Interviewer: Let's start with the surface being covered. The target is a RidA family protein from Paraburkholderia, and the binder lies along an exposed strand near the start of its chain, with a helix and some loops alongside. Here are the two starting sequences.
Target: MHYGLLIYECVRHVPCSRSKSSRKGSKRAQKLSSPKSLEQKELTMTIQLHNPAGIAPPFSCYSHGASVPADARWLYVSGQVGVTTDGIVPDDPVKQIELAWDNLLAVLADAGMGVTDLVKVDGFITRPDLVPHYRKERERRVAGHAAATTMVIVAGLAEPNLLVEIQAVAAR
Starting binder: GEEDVPPDVLEVFDRFFRLVKRLMESRGYRLVLKEVDKAKARGRPYDYIYLGFFNEEKDRIISFFLYYS

Structure prediction before any mutation:
């Protein structure tokens, strides 16, 4: 029996500070031949994060709210579990968590999106001892992108050997 | 004997908490999360304490996860 310590850190992203005026000024010098192209790139930063001062700040890499303009393209990601393309579910809970994230990111990539397009991420885990492992992996994967987040401990998932499931909403 | 009994894990977690809280507050962070779970008593692999700290000026979160397996 032994003690172990993990320490990690997150810098919350402020997407509104990447406004079109700042990027347009920089990109317009480079892309004078295609203003339409430049404006389309600026619009890929569609998510606004909300953390009102009147409530406790987030205690990890997430935001209290995330809003998206009405004209965004939406992606709803079905719950991803820790399963290989061959249908194998690892016994190791940490490997299941990693694989569930790999699968989530693969769905984002298929839609031409990435982590910075995540609006909401919901984690469902079956055991309390998995909470720190789930939080560590999520924070590693989001890499400072502080989407809206829920994590709950559930009695079980669709199959007994499934320990984690992650669903998400993304927008570009 | 008592020498054969390891320190209570909750006492270790509390000492860790007090030390880390003092250290982090001196650096402009404040506590935003404290979670303690004696999950081994329910047949899980480890007990843990999880601490989250936030610095408003830096917009930065630092988290600590101490576990006993």
């Amino acid at each position: 029996m032994h003690y172990g310590l993990l320490i990690y850190e997150c810098v919350r992203h402020v997407p509104c500070s990447r406004s079109k005026s700042s990027r347009k000024g920089s990109k317009r010098a480079q892309k004078l031949s295609s203003p339409k192209s430049l404006e389309q790139k600026e619009l890929t930063m569609t998510i606004q994060l909300h953390n009102p001062a009147g409530i406790a700040p987030p205690f990890s890499c997430y935001s209290h709210g995330a809003s998206v303009p009405a004209d965004a393209r939406w992606l709803y990601v079905s719950g991803q579990v820790g399963v290989t393309t061959d249908g194998i579910v690892p016994d190791d809970p940490v490997k299941q968590i990693e694989l569930a994230w790999d699968n989530l990111l693969a769905v984002l990539a298929d839609a031409g999106m990435g982590v910075t397009d995540l609006v909401k991420v919901d984690g469902f885990i079956t055991r309390p001892d998995l909470v720190p492992h789930y939080r560590k992996e999520r924070e590693r994967r989001v890499a400072g992108h502080a989407a809206a987040t829920t994590m709950v401990i559930v009695a079980g998932l669709a199959e007994p050997n499934l320990l984690v499931e992650i669903q998400a909403v993304a927008a570009r | 004997g008592e020498e054969d009994v390891p320190p209570d894990v909750l006492e270790v977690f509390d000492r860790f908490f007090r030390l880390v809280k003092r250290l982090m507050e001196s650096r402009g962070y404040r506590l935003v999360l404290k979670e303690v779970d004696k999950a081994k008593a329910r047949g899980r692999p480890y007990d843990y304490i999880y601490l989250g700290f936030f610095n408003e000026e830096k917009d930065r979160i630092i988290s600590f996860f101490l576990y006993y397996s």
What holds them together?

Designer: Mostly a shared sheet. The binder's third strand, D59 to S69, runs antiparallel to the target's H2 to R12, with backbone hydrogen bonds along the way. The binder's first helix rests on target Y3 and L5, while its first two strands reach target F59, D129, P132, H133 and R135. All of this, structures and binding effects alike, is computed; nothing here has been measured.

Interviewer: The first change is L66F, on the third strand. How does it compare with the start?

Designer: It is less likely to bind, by the model, so the start remains the running best. L66 sits against target Y3 and L5. The model can't place the variant firmly, so F66's contacts can't be read. The larger ring may not fit this version of the interface.

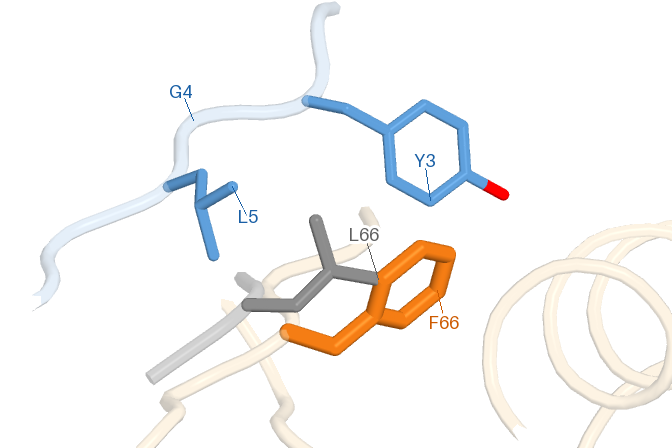
L66F laid onto the earlier design's pose, with the old side chain in gray, the new one in orange and target residues Y3, G4 and L5 in blue. Each close-up shows one of several predicted models, with close polar atoms joined by dashes; the discussion ignores those that don't recur across predictions.

Interviewer: Round two is Y68K, near the end of the same strand.

Designer: That is predicted to be neutral, and the running best stays. Y68 touches target M1 and Y3, and K68 still does, probably because lysine's long chain covers similar ground. The pose shifts, and binder R44 loses its packing on D129 and its closeness to like-charged R127.

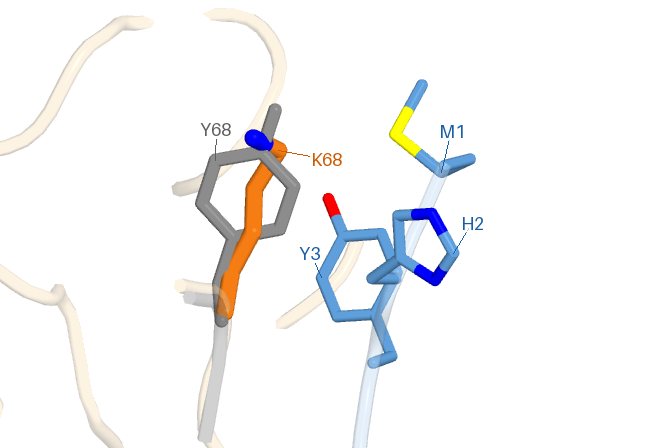
Y68K, with the old binder laid onto the new pose, near target residues M1, H2 and Y3.

Interviewer: Next come four changes together, F16Y/I61V/S63E/L66R, one on the helix and three on the third strand.

Designer: Together they are predicted to be strongly deleterious, and none is kept. Originally F16 meets target L5, I61 pairs with C10 and covers R12, F59 and S60, S63 pairs with Y8, and L66 rests on Y3 and L5. The variant has no trustworthy placement. New charges at 63 and 66 may suit this strand poorly, but the round can't say which change does the damage.

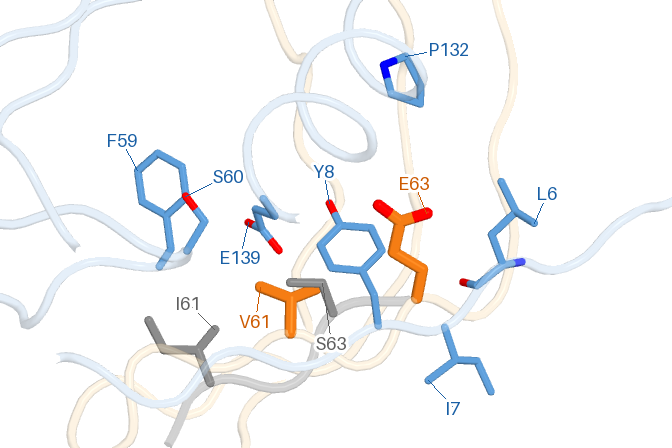
I61V and S63E laid onto the earlier design's pose, near target residues L6, I7, Y8, F59, S60, P132 and E139.

Interviewer: Round four is Y50F, on the second strand, which only removes a hydroxyl.

Designer: It is predicted to be harmless, no better and no worse, and the running best doesn't move. Y50 packs against target R135; F50 does too, and also touches Y8. The hydroxyl is probably not needed here.

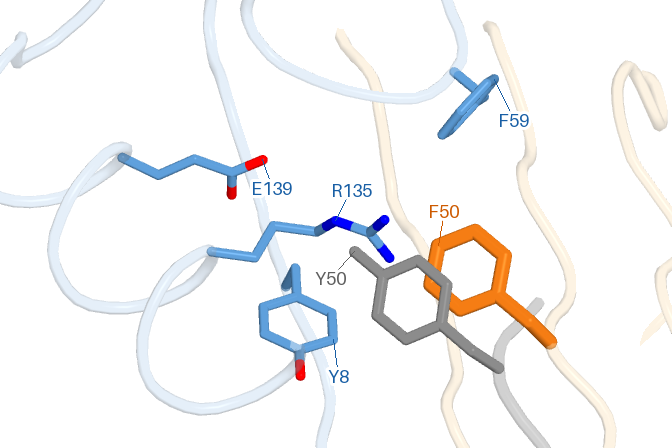
Y50F, near target residues Y8, F59, R135 and E139.

Interviewer: And L33F, on the first strand?

Designer: Also neutral, by the model, so the start is still the one to beat. Both L33 and F33 pack on target F59. A greasy side chain of either shape seems to satisfy that aromatic neighbor.

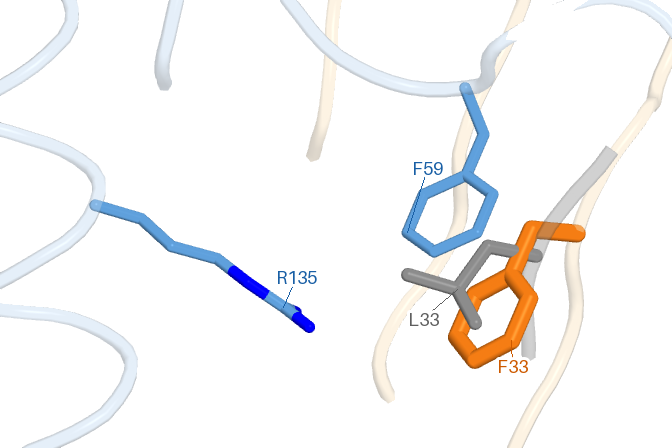
L33F, near target residues F59 and R135.

Interviewer: D59W is next, where the third strand begins.

Designer: This one is expected to hurt, and it is dropped. D59 forms a salt bridge with target R12, and their backbones pair as well. Tryptophan has no charge to offer the arginine and is much bulkier, which may be why the model finds no dependable position for the variant.

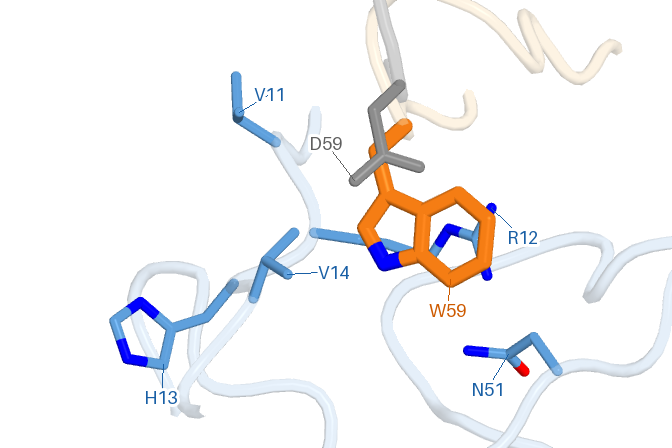
D59W laid onto the earlier design's pose, near target residues V11, R12, H13, V14 and N51.

Interviewer: Round seven combines V12T/F54W/S63I/L66S, spread over the helix and the second and third strands.

Designer: The set is less likely to bind, by the model, and the running best is unchanged. Before, V12 touches target Y3, F54 covers R12 and P57, S63 pairs with Y8, and L66 packs on Y3 and L5. Afterwards no placement is reliable enough to read. Losing greasy surface at 12 and 66 may contribute, though nothing here separates the four.

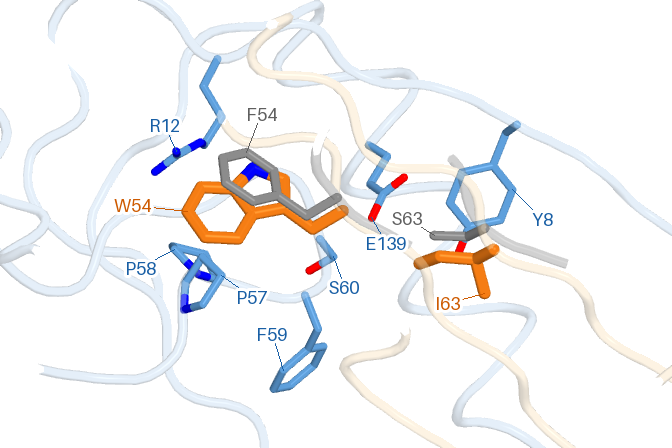
S63I and F54W laid onto the earlier design's pose, near target residues Y8, R12, P57, P58, F59, S60 and E139.

Interviewer: Then Y67S, a large aromatic swapped for a small polar residue on the third strand.

Designer: The predicted effect is negligible, and the start stays in front. Y67 pairs with target G4 through its backbone and packs on it. S67 keeps the pairing and gives up the packing, but its side chain hydrogen-bonds to G4's backbone. That new bond may offset the lost bulk.

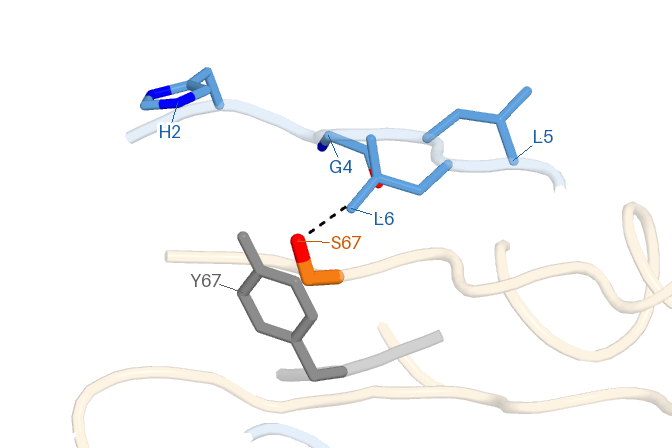
Y67S, near target residues H2, G4, L5 and L6.

Interviewer: Round nine is E35D/Y46E/R60K/Y68T.

Designer: As a group, these are predicted to be harmless, without any gain, so nothing carries forward. D35 keeps the salt bridge with target R135, and K60 keeps the one with E9. At 46, tyrosine's hydrogen bonds to H133 and to the backbone of D129 give way to a salt bridge between E46 and K136. T68 still touches Y3 but not M1, and I61 gains P58. Keeping charges matched to the target probably helps the set hold level.

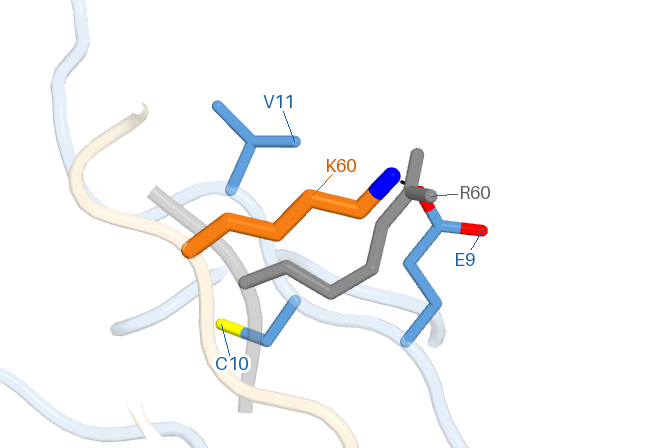
R60K, near target residues E9, C10 and V11.

Interviewer: Now V32I/L33F/I62T/Y68K, two changes on the first strand and two on the third.

Designer: Once more there is no real predicted difference, and the running best stands. I32 and F33 make only light contact with target F59, where V32 and L33 packed properly. Position 62 grazes I7, Y8 and E9 before and after, and K68 keeps M1 and Y3. The pose shifts, and R44 again loses its packing on D129 and its proximity to R127. The contacts don't explain why the weaker hold on F59 costs nothing.

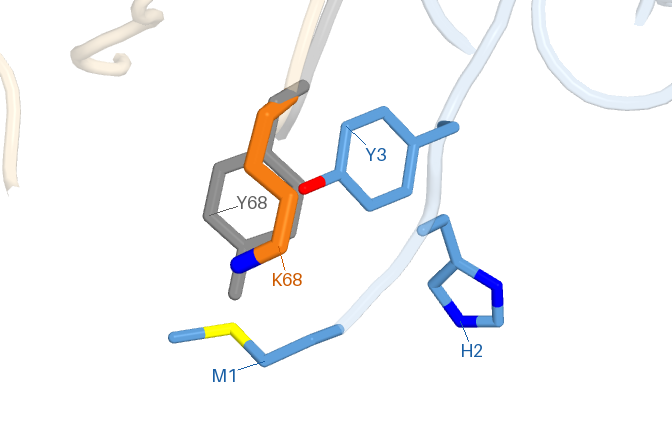
Y68K, with the old binder laid onto the new pose, near target residues M1, H2 and Y3.

Interviewer: Round eleven is P45A/Y46F/Y48L/D59S, mostly on the second strand.

Designer: The combination is predicted to be harmful, and it is set aside. P45 packs on target D129, Y46 hydrogen-bonds to H133 and to D129's backbone, Y48 packs on P132, and D59 holds R12. None of the replacements can be placed with confidence. D59S removes the charge facing R12, a plausible part of the loss, but the other three changes can't be cleared.

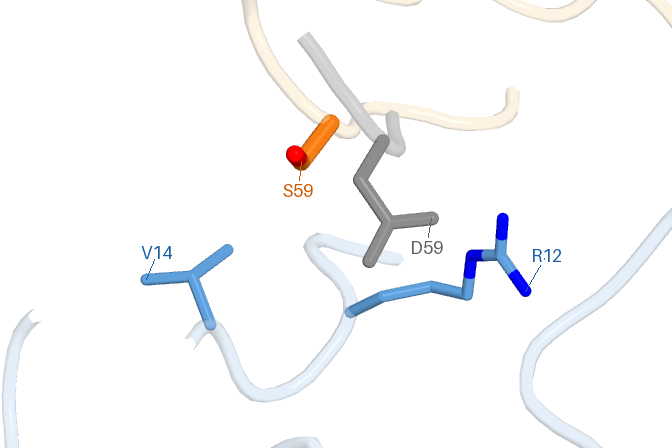
D59S, near target residues R12 and V14.

Interviewer: F64D is a single change, in the middle of the third strand.

Designer: It is far less likely to bind, by the model, and the start remains the running best. F64 packs on target I7. Aspartate puts a negative charge beside that greasy side chain, which is probably a poor match, and the variant's pose can't be trusted.

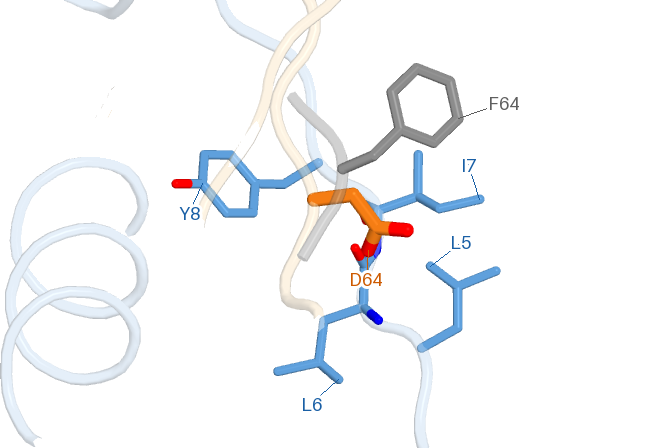
F64D laid onto the earlier design's pose, near target residues L5, L6, I7 and Y8.

Interviewer: Next is F16V/R44I/Y67K/Y68H.

Designer: Taken together, they are predicted to be neutral, so the design to beat is still the start. V16 loses steady contact with target L5. I44 gives up R44's salt bridge with D129, but also its closeness to R127, and packs on P93 and H133 instead. K67 keeps both its pairing with G4 and its packing there, H68 keeps M1 and Y3, and Y50 gains K136. The losses and gains may simply balance.

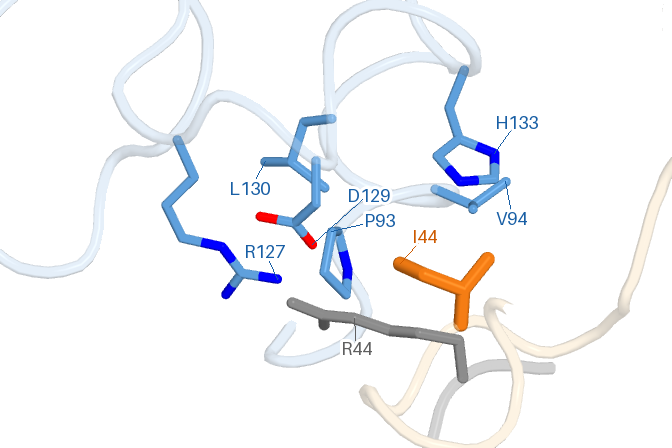
R44I, with the old binder laid onto the new pose, near target residues P93, V94, R127, D129, L130 and H133.

Interviewer: Round fourteen is L33F/A41D/Y50F/F65L.

Designer: This set is predicted to be beneficial, by a clear margin, and all four changes carry forward as the new running best. F33 still packs on target F59, and F50 holds R135 and adds Y8. D41 now packs on H133, where A41 had no steady contact. L65 keeps its pairing with L6 but loses P132. Elsewhere, I61 gains P58, F64 gains L5, and S63's side chain hydrogen-bonds to F59's backbone, while Y46 loses its bond to H133 and R44 its packing on D129. L33F and Y50F were each neutral alone, so the gain probably comes from A41D, F65L or the combination.

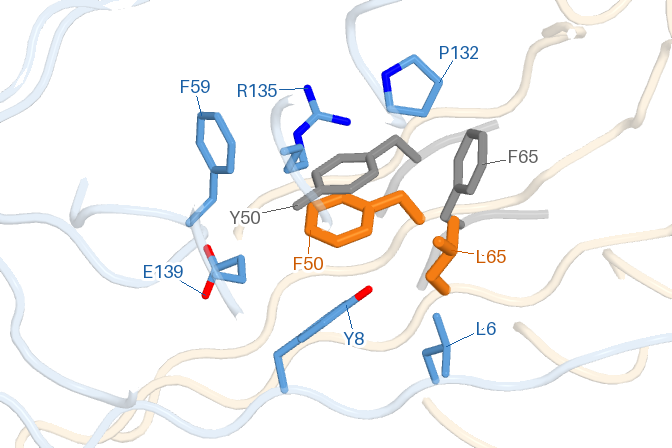
F65L and Y50F, near target residues L6, Y8, F59, P132, R135 and E139.

Interviewer: On that new background comes D59N, which is close to aspartate in size but uncharged.

Designer: It is expected to hurt, so the round fourteen design stays in place. With size nearly constant, the missing charge opposite target R12 is the likeliest reason. The variant's own contacts are too uncertain to confirm it.

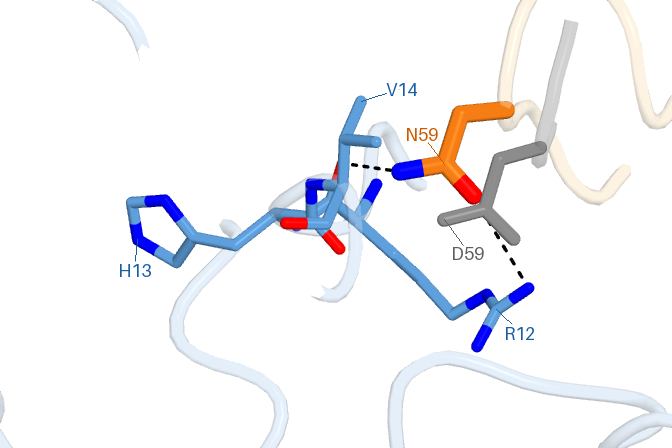
D59N, near target residues R12, H13 and V14.

Interviewer: Then L66F again, this time on the round fourteen design.

Designer: Here it is predicted to be very helpful, a large step up, and it becomes the running best. L66 touches target Y3 and L5; F66 touches both and G4 too. Neighboring L65 gains K136, while R30 loses P57, F50 loses Y8 and Y67 loses L6. The same change hurt in round one, so the background matters. The smaller L65 next door may make room, but no round tests that.

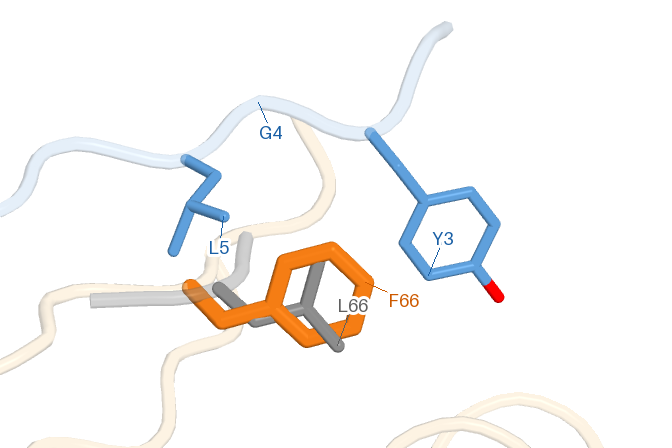
L66F, near target residues Y3, G4 and L5.

Interviewer: And D8E/F33K/K40E/Y68K on top of that?

Designer: The group is predicted to be severely deleterious, and none of it is kept. The binder takes a different pose. K33 loses target F59, E40 loses the backbone hydrogen bond to H133, and E8 loses a faint touch on Y3, while K68 still reaches M1 and Y3. Trading an aromatic for a charge at 33 is a likely contributor, but the four changes are not separated.

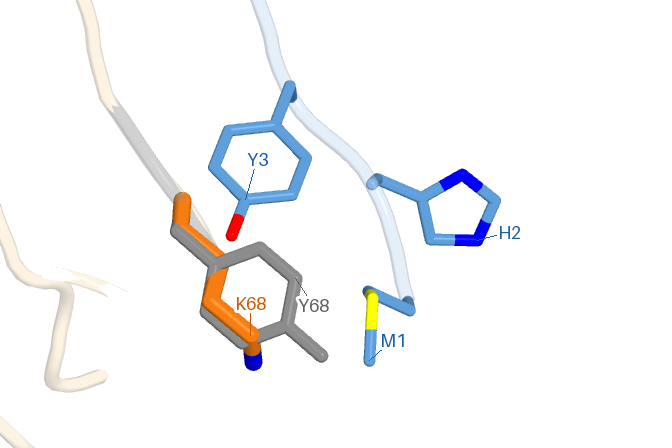
Y68K, with the old binder laid onto the new pose, near target residues M1, H2 and Y3.

Interviewer: Which design leads at the end?

Designer: The round sixteen design, the start plus L33F/A41D/Y50F/F65L/L66F. It is predicted to bind far better than the start, though whether it binds at all is unknown.
Final binder: GEEDVPPDVLEVFDRFFRLVKRLMESRGYRLVFKEVDKAKDRGRPYDYIFLGFFNEEKDRIISFLFYYS

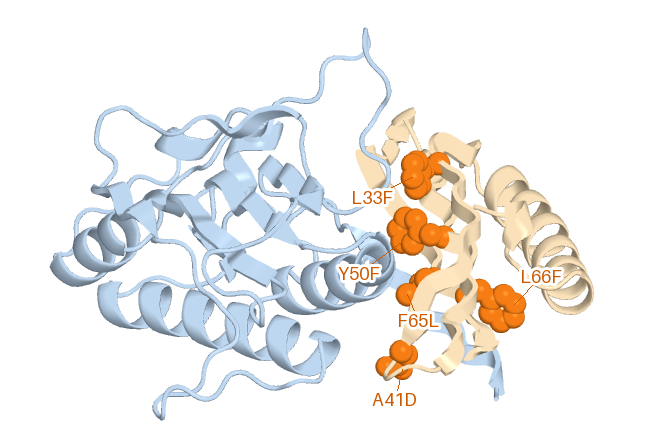
The whole final complex, with the target in pale blue, the binder in pale orange and the side chains that differ from the start as orange spheres.

Interviewer: So what does this target want from a binder?

Designer: The predictions favor a strand that pairs with the target's H2 to C10 and carries greasy side chains where it meets Y3, L5 and I7. Position 64 should stay aromatic, since an acid there is strongly disfavored. Position 66 wants a greasy residue, and phenylalanine only on the later background; arginine and serine appear there only in losing groups.

Charges should answer the target's own. An acid at 35 suits R135, and arginine or lysine at 60 suits E9. Aspartate is the safest choice at 59: tryptophan and asparagine each hurt, and serine sits in a losing group. The reason is less sure, because the final model shows no clear contact from D59.

Facing F59, position 33 accepts leucine or phenylalanine, and lysine is best avoided, though it was only tried in company. Position 50 takes tyrosine or phenylalanine. Positions 67 and 68 are forgiving, so they are sensible places to adjust other properties. A41D and F65L look promising, but only as part of a set that improved together.